Side-chain choices for a minibinder against a Clavibacter HicB protein

This site on a HicB family protein from Clavibacter mixes acidic and nonpolar side chains along a helix, next to strands bearing polar groups and a tryptophan. A binder has to cover the nonpolar surface without leaving the groups around it cut off from both water and hydrogen-bond partners. Nothing here is measured; all structures and outcomes come from a prediction model.

Target sequence: MSTKTYALDITREGRWWMVYCAELDATTQATKLGEVEEMARDLIAGLRDIDETSFGLSMQVIMPSEVTAMLEAADRDEREAREAQRKAADERRAALASLHADFGIPVPEVAAMFEITKSRAYSLIRDHNGAGKQVKKTPAEPRKQSEFGLSLAG

Starting binder, 75 residues: MYRFIRDSFEASARRYRRFAERARESGGRDPELRELLRRSPRRLRQLREAARENGLPEEYREVLRHYREVRRALR

Here is the predicted structure of the unmutated complex.
Amino acid sequence: MSTKTYALDITREGRWWMVYCAELDATTQATKLGEVEEMARDLIAGLRDIDETSFGLSMQVIMPSEVTAMLEAADRDEREAREAQRKAADERRAALASLHADFGIPVPEVAAMFEITKSRAYSLIRDHNGAGKQVKKTPAEPRKQSEFGLSLAG
Amino acid sequence: MYRFIRDSFEASARRYRRFAERARESGGRDPELRELLRRSPRRLRQLREAARENGLPEEYREVLRHYREVRRALR
């Protein structure tokens, strides 16, 4: 069932939260942000002469542009950090897999070299090989051990 | 700014007028009317405060007039 939805822009002016509906070119206000939905429904239902439950609301609090820019930069930095962590984890897994695939070191010995469990080493190599279906002949090795617990990719 | 603020008063007056008509037709069994009345003390207090700050006593009185019509229809 499709229900009409009204978009609302919410801004702070003095002690009031101003609630603007562009479709109706109309505004209401509330003193508390938690009361904005009720005030918006009263506005729309009153002006359109319809039941307050017959429509949806899409509300957006408008922040100062410099705050929005700061939040966008933080989001961008978080994405870059996740990508860098994923890349590092991929590189570590590739190194472990190469020790086994290209240098012929058995996986239990790769585990010992890096002081991780055999189960962990098999998992890391499997995840690498799952990214490109794999296992032809025997791969080779060797590799470092530390940090592998933190390098799990997202 | 006064035009935007008056929208709140106009909307509220229309809602109470509409519900006064519904109350005369259906009495107090309308769940939406009961919810409206439950919220009205807070709603009217906010409108009174806004009216005081913006010099809109007539707009507030119009809302209050229709609210009283709802209450009268439910007697």

Round 1 makes R43I in the binder's second helix, and predicted affinity rises sharply. The arginine forms a salt bridge with target D42, whereas isoleucine lies against both D42 and M39. Binder S12 also gains a hydrogen bond to target D42. Nonpolar cover for the methionine is probably worth more here than another charge pair. R43I is carried forward.

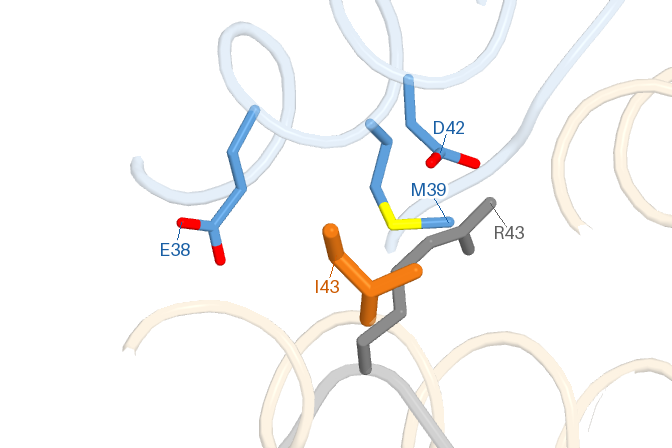
R43I beside target E38, M39 and D42, with the old side chain gray, the new one orange and target residues blue. Dashes in these pictures mark polar contacts in a single prediction; some don't hold up in repeat predictions, and the text doesn't count them.

Round 2 tries Q46N in the same helix, with a strongly negative predicted effect. Glutamine hydrogen-bonds to target T31 and E35 and rests against A30 and M39. With asparagine, the model cannot place the binder reliably. In this background the shorter amide may miss those partners without finding others, and glutamine stays.

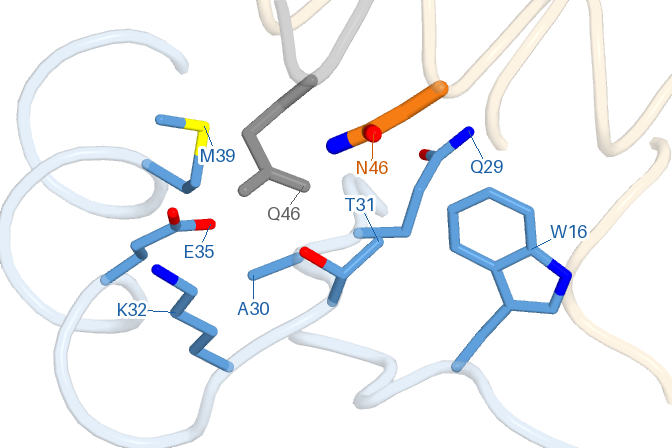
Q46N among target Q29, A30, T31, E35 and M39.

In round 3, S12N, R15I and R42Y together are computed to be highly unfavorable. The original residues all engage target acids: S12 hydrogen-bonds to D42, binder R15 pairs with D42 and E52, and R42 pairs with E38. The variant has no dependable structure. Lost charge pairing is a plausible cause, though no single substitution can be blamed.

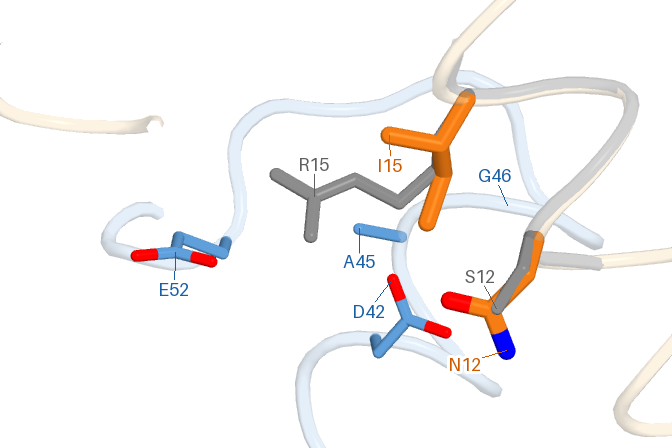
R15I and S12N laid onto the earlier pose, near target D42, A45, G46 and E52.

Round 4 combines S8A with I43R, and predicted affinity falls steeply. In the first helix, alanine keeps serine's contact with target T28 but loses its hydrogen bond to Q29. Arginine forms salt bridges with target E38, D42 and E52 but gives up M39. As in round 1, charge appears to be a poor replacement for that packing.

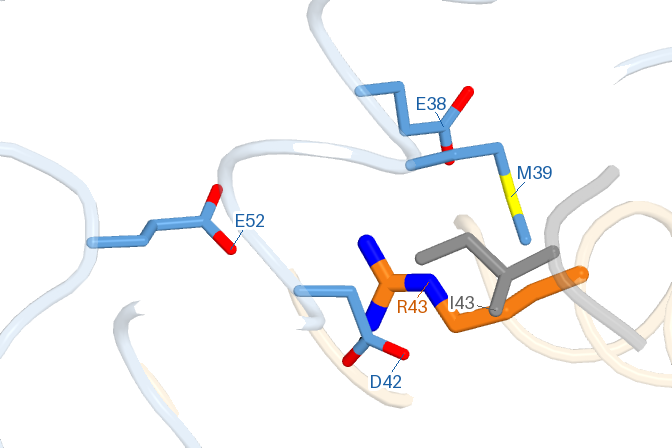
I43R with target E38, M39, D42 and E52.

Round 5 tests F4L near the binder's N terminus, and the predicted effect is negative. Phenylalanine rests on target T27, which leucine only grazes, so the ring's greater reach probably matters. F4 is retained.

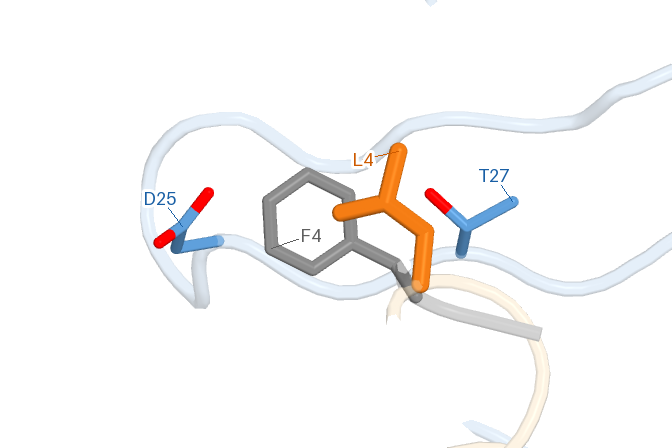
F4L near target D25 and T27.

R14K and R52E, in round 6, leave predicted affinity about level and are not adopted. Either basic residue at binder position 14 only brushes target G46 and L47, and position 52 has no lasting contact before or after.

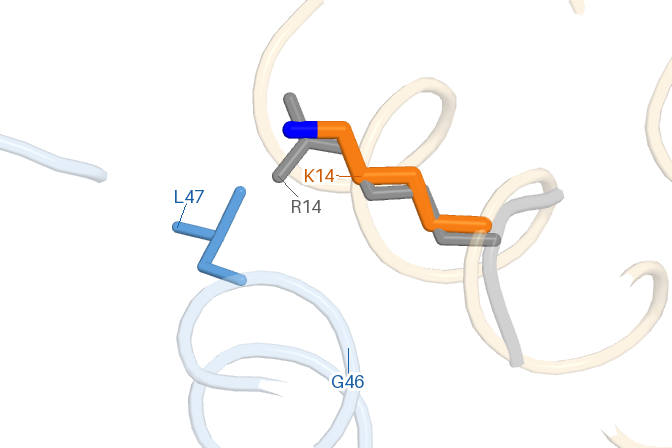
R14K beside target G46 and L47.

Round 7 brings S8A, E53D and N54F, which are computed to be favorable. A8 sits against target T28 and forms a backbone hydrogen bond with T27. D53 preserves the glutamate's salt bridge to target R15 and hydrogen bond to W16. F54 adds packing against that tryptophan, where asparagine has no steady partner. The aromatic contact is an appealing explanation, but it is not tested alone. All three join R43I in the best design so far.

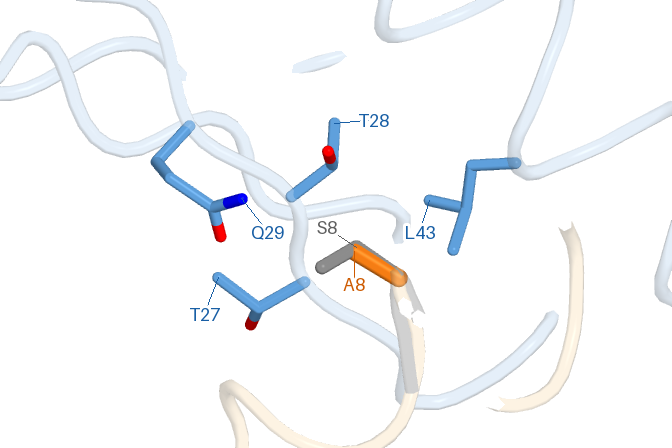
S8A with target T27, T28, Q29 and L43.

With Q46F and R52K in round 8, predicted affinity drops a long way. No reliable complex emerges. Phenylalanine cannot supply glutamine's hydrogen bonds to target T31 and E35, and may crowd them. Lysine merely keeps a positive charge at a position near target R15, making it the less likely cause.

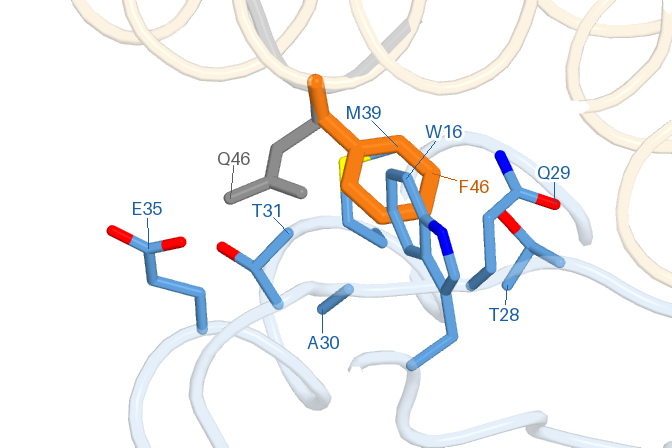
Q46F laid onto the earlier pose, among target Q29, T31, E35 and M39.

Round 9 introduces A11H and R39H, and the predicted effect is strongly negative. Binder A11 fits against target L43, G46 and L47, while R39 pairs with target E38. The variant's placement is uncertain. Histidine may be too large for the alanine's space and, being mostly neutral, would replace arginine's charge poorly.

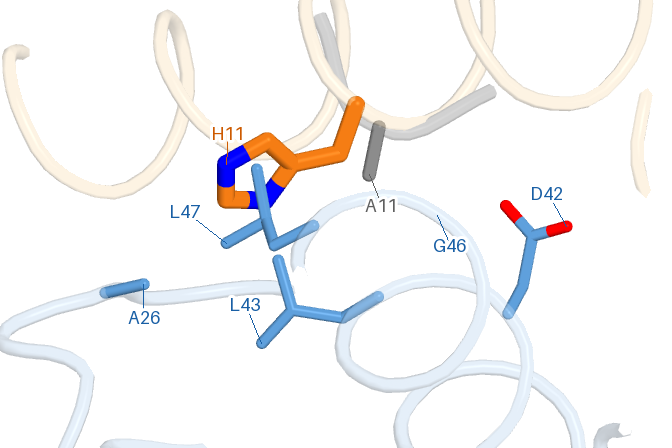
A11H laid onto the earlier pose, facing target L43, G46 and L47.

L47V, alone in round 10, is computed to be very unfavorable. This second-helix leucine packs against target M39, which valine scarcely reaches. Binder D7 also loses its contacts with target A26 and T27, suggesting that the shorter, branched side chain disturbs how the binder sits.

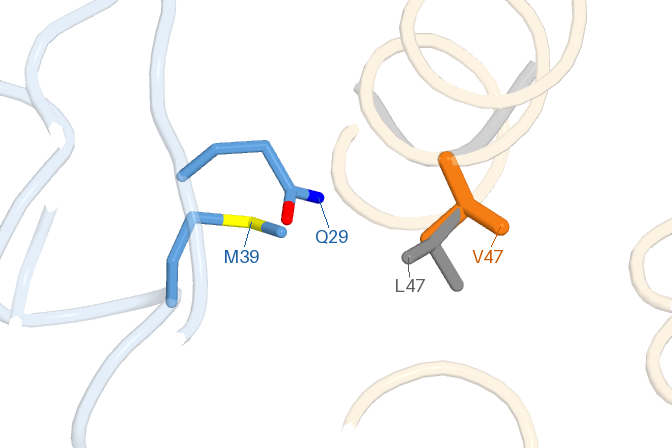
L47V near target Q29 and M39.

Round 11 pairs R15T with R42H, and predicted affinity falls sharply. The model finds no trustworthy arrangement. As in round 3, the arginines serving target D42, E52 and E38 are removed together. S12 is intact this time, which strengthens the inference that at least one of them is important.

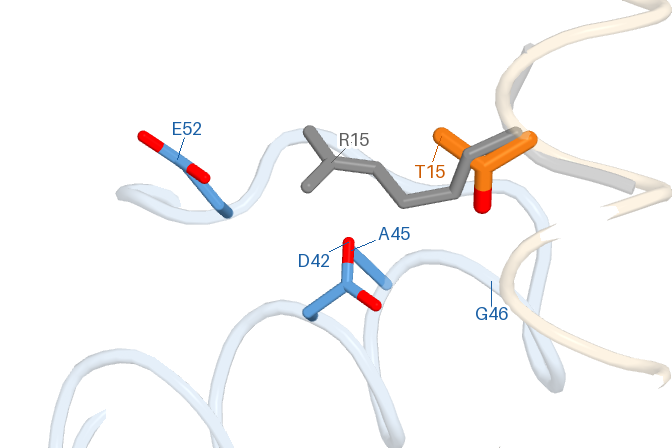
R15T laid onto the earlier pose, beside target D42, A45, G46 and E52.

Round 12 makes I5T and Q46N, and the predicted effect is positive. Threonine gives up the binder loop's contact with target M18, while F54 now reaches M18 and Q29. N46 stays against target M39 and hydrogen-bonds to the side chain and backbone of Q29, in place of T31 and E35. The contrast with round 2 suggests that asparagine's value depends on I5T, the round 7 substitutions, or both. The pair is carried forward.

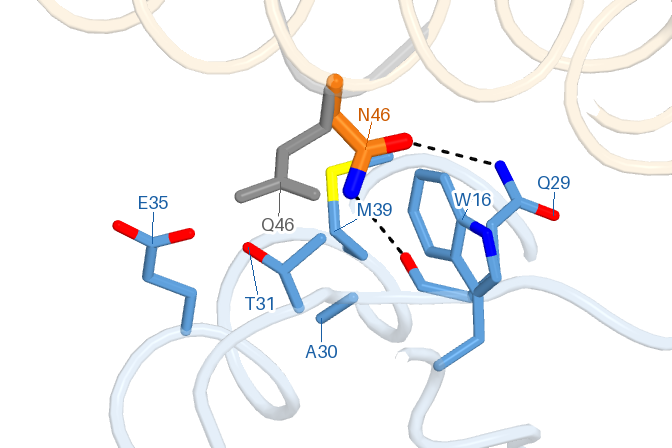
Q46N with target W16, Q29, T31, E35 and M39.

In round 13, R14Q and R52K are computed to be roughly neutral and are not kept. Glutamine loses arginine's hydrogen bond to the backbone of target L47, and lysine no longer sits close to target R15. Either both changes are minor or they offset each other.

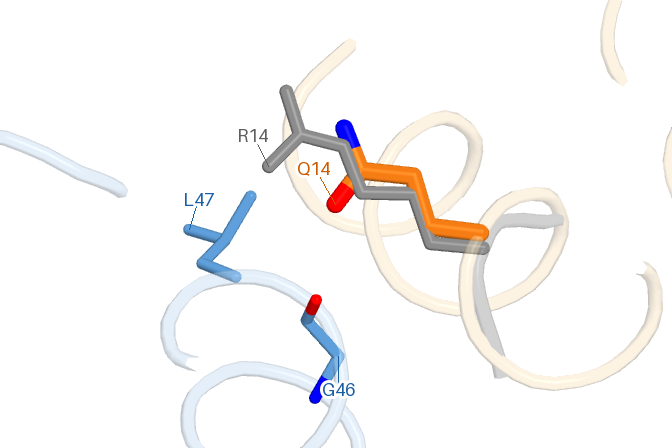
R14Q next to target G46 and L47.

Round 14 tries T5S, A8V and L47M, with a large fall in predicted affinity. Binder position 5 remains out of steady contact, and position 47 still touches the target only lightly. Valine meets target L43 instead of T28, while binder A11 loses L43 and D7 loses target A26 and T27. Extra bulk at position 8 may be displacing the first helix.

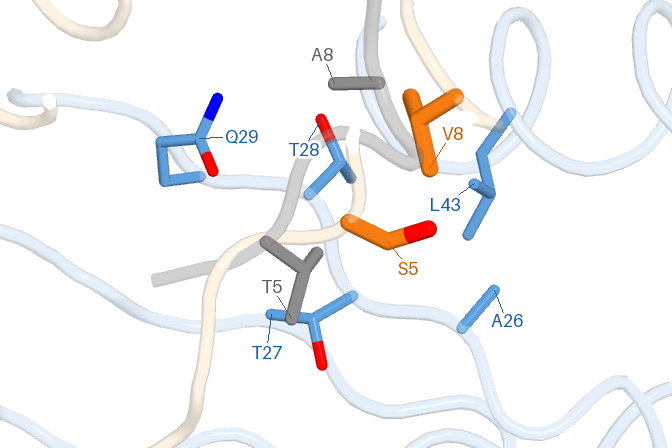
A8V and T5S with target A26, T27, T28, Q29 and L43.

For A8I, I43T and N46W in round 15, the predicted effect is heavily negative. There is no credible structure to separate the causes. Larger side chains replace those beside target T28 and Q29, and threonine offers M39 less nonpolar surface than isoleucine does.

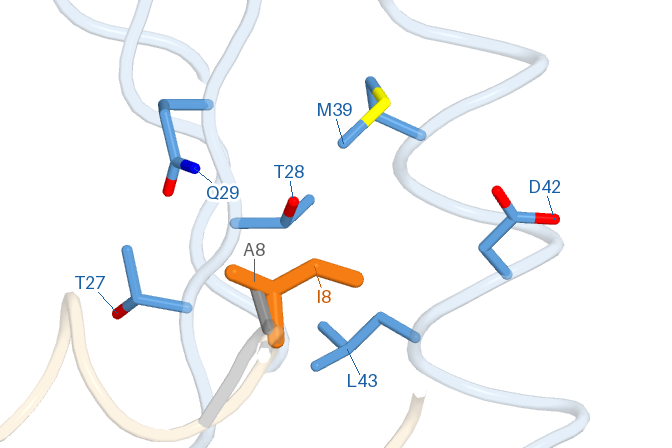
A8I laid onto the earlier pose, near target T27, T28, Q29 and L43.

Round 16 combines I43R, N46F and F54N, a set computed to be strongly unfavorable. The binder's position is left unresolved. The substitutions remove the isoleucine on target M39, the amide bonded to Q29 and the ring against W16 and M18, and any of these losses could contribute.

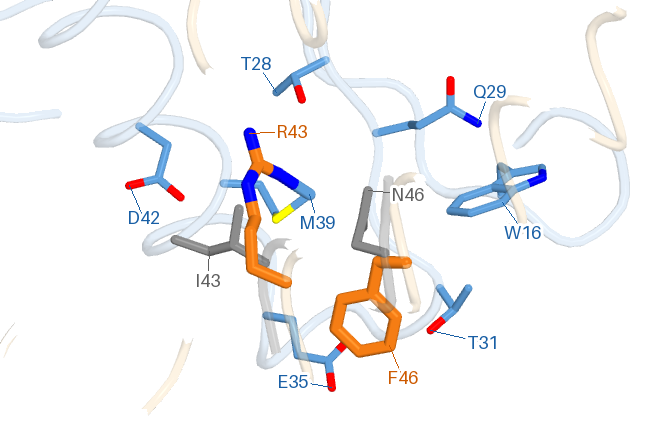
N46F and I43R laid onto the earlier pose, with target W16, Q29, M39 and D42.

Round 17 makes R18Y and R39E, and predicted affinity hardly moves. Tyrosine loses the salt bridge to target D49, and glutamate puts a negative charge beside target E38 and E52, both formerly arginine's partners. Binder E10 gains contact with target L47, but the contacts do not explain this tolerance. Neither substitution is kept.

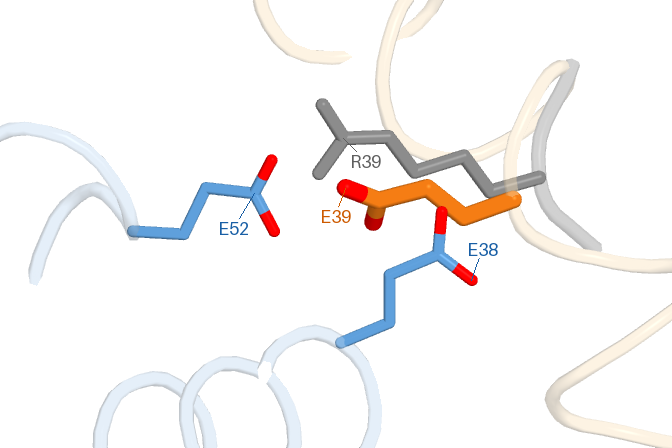
R39E beside target E38 and E52.

The best design overall is that of round 12, carrying I5T, S8A, R43I, Q46N, E53D and N54F. It is predicted to be far better than the start, and its interface is modelled with confidence.

Final sequence: MYRFTRDAFEASARRYRRFAERARESGGRDPELRELLRRSPRILRNLREAARDFGLPEEYREVLRHYREVRRALR

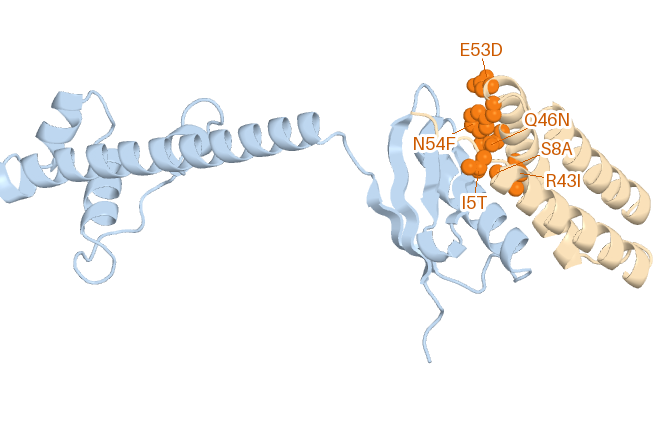
The whole final complex, with the target pale blue, the binder pale orange and side chains that differ from the start as orange spheres.

The predictions favor nonpolar cover for target M39, most clearly from isoleucine at binder position 43, and they prefer leucine to valine at 47 and phenylalanine to leucine at 4. Position 46 suits an amide that can reach hydrogen-bond partners, with the better length depending on the rest of the binder. Evidence from combined substitutions is less direct, but supports small residues at binder positions 8 and 11, arginines at 15 and 42 facing the target's acids, and an acid at 53 with phenylalanine at 54 around target R15 and W16.

Binder positions 14, 18, 39 and 52 tolerate some changes, so not every modelled salt bridge is essential. The designs predicted to fare worst include those that put bulk at 8 or 11, an aromatic ring at 46, arginine at 43 or valine at 47, and those that remove the arginines at 15 and 42 together.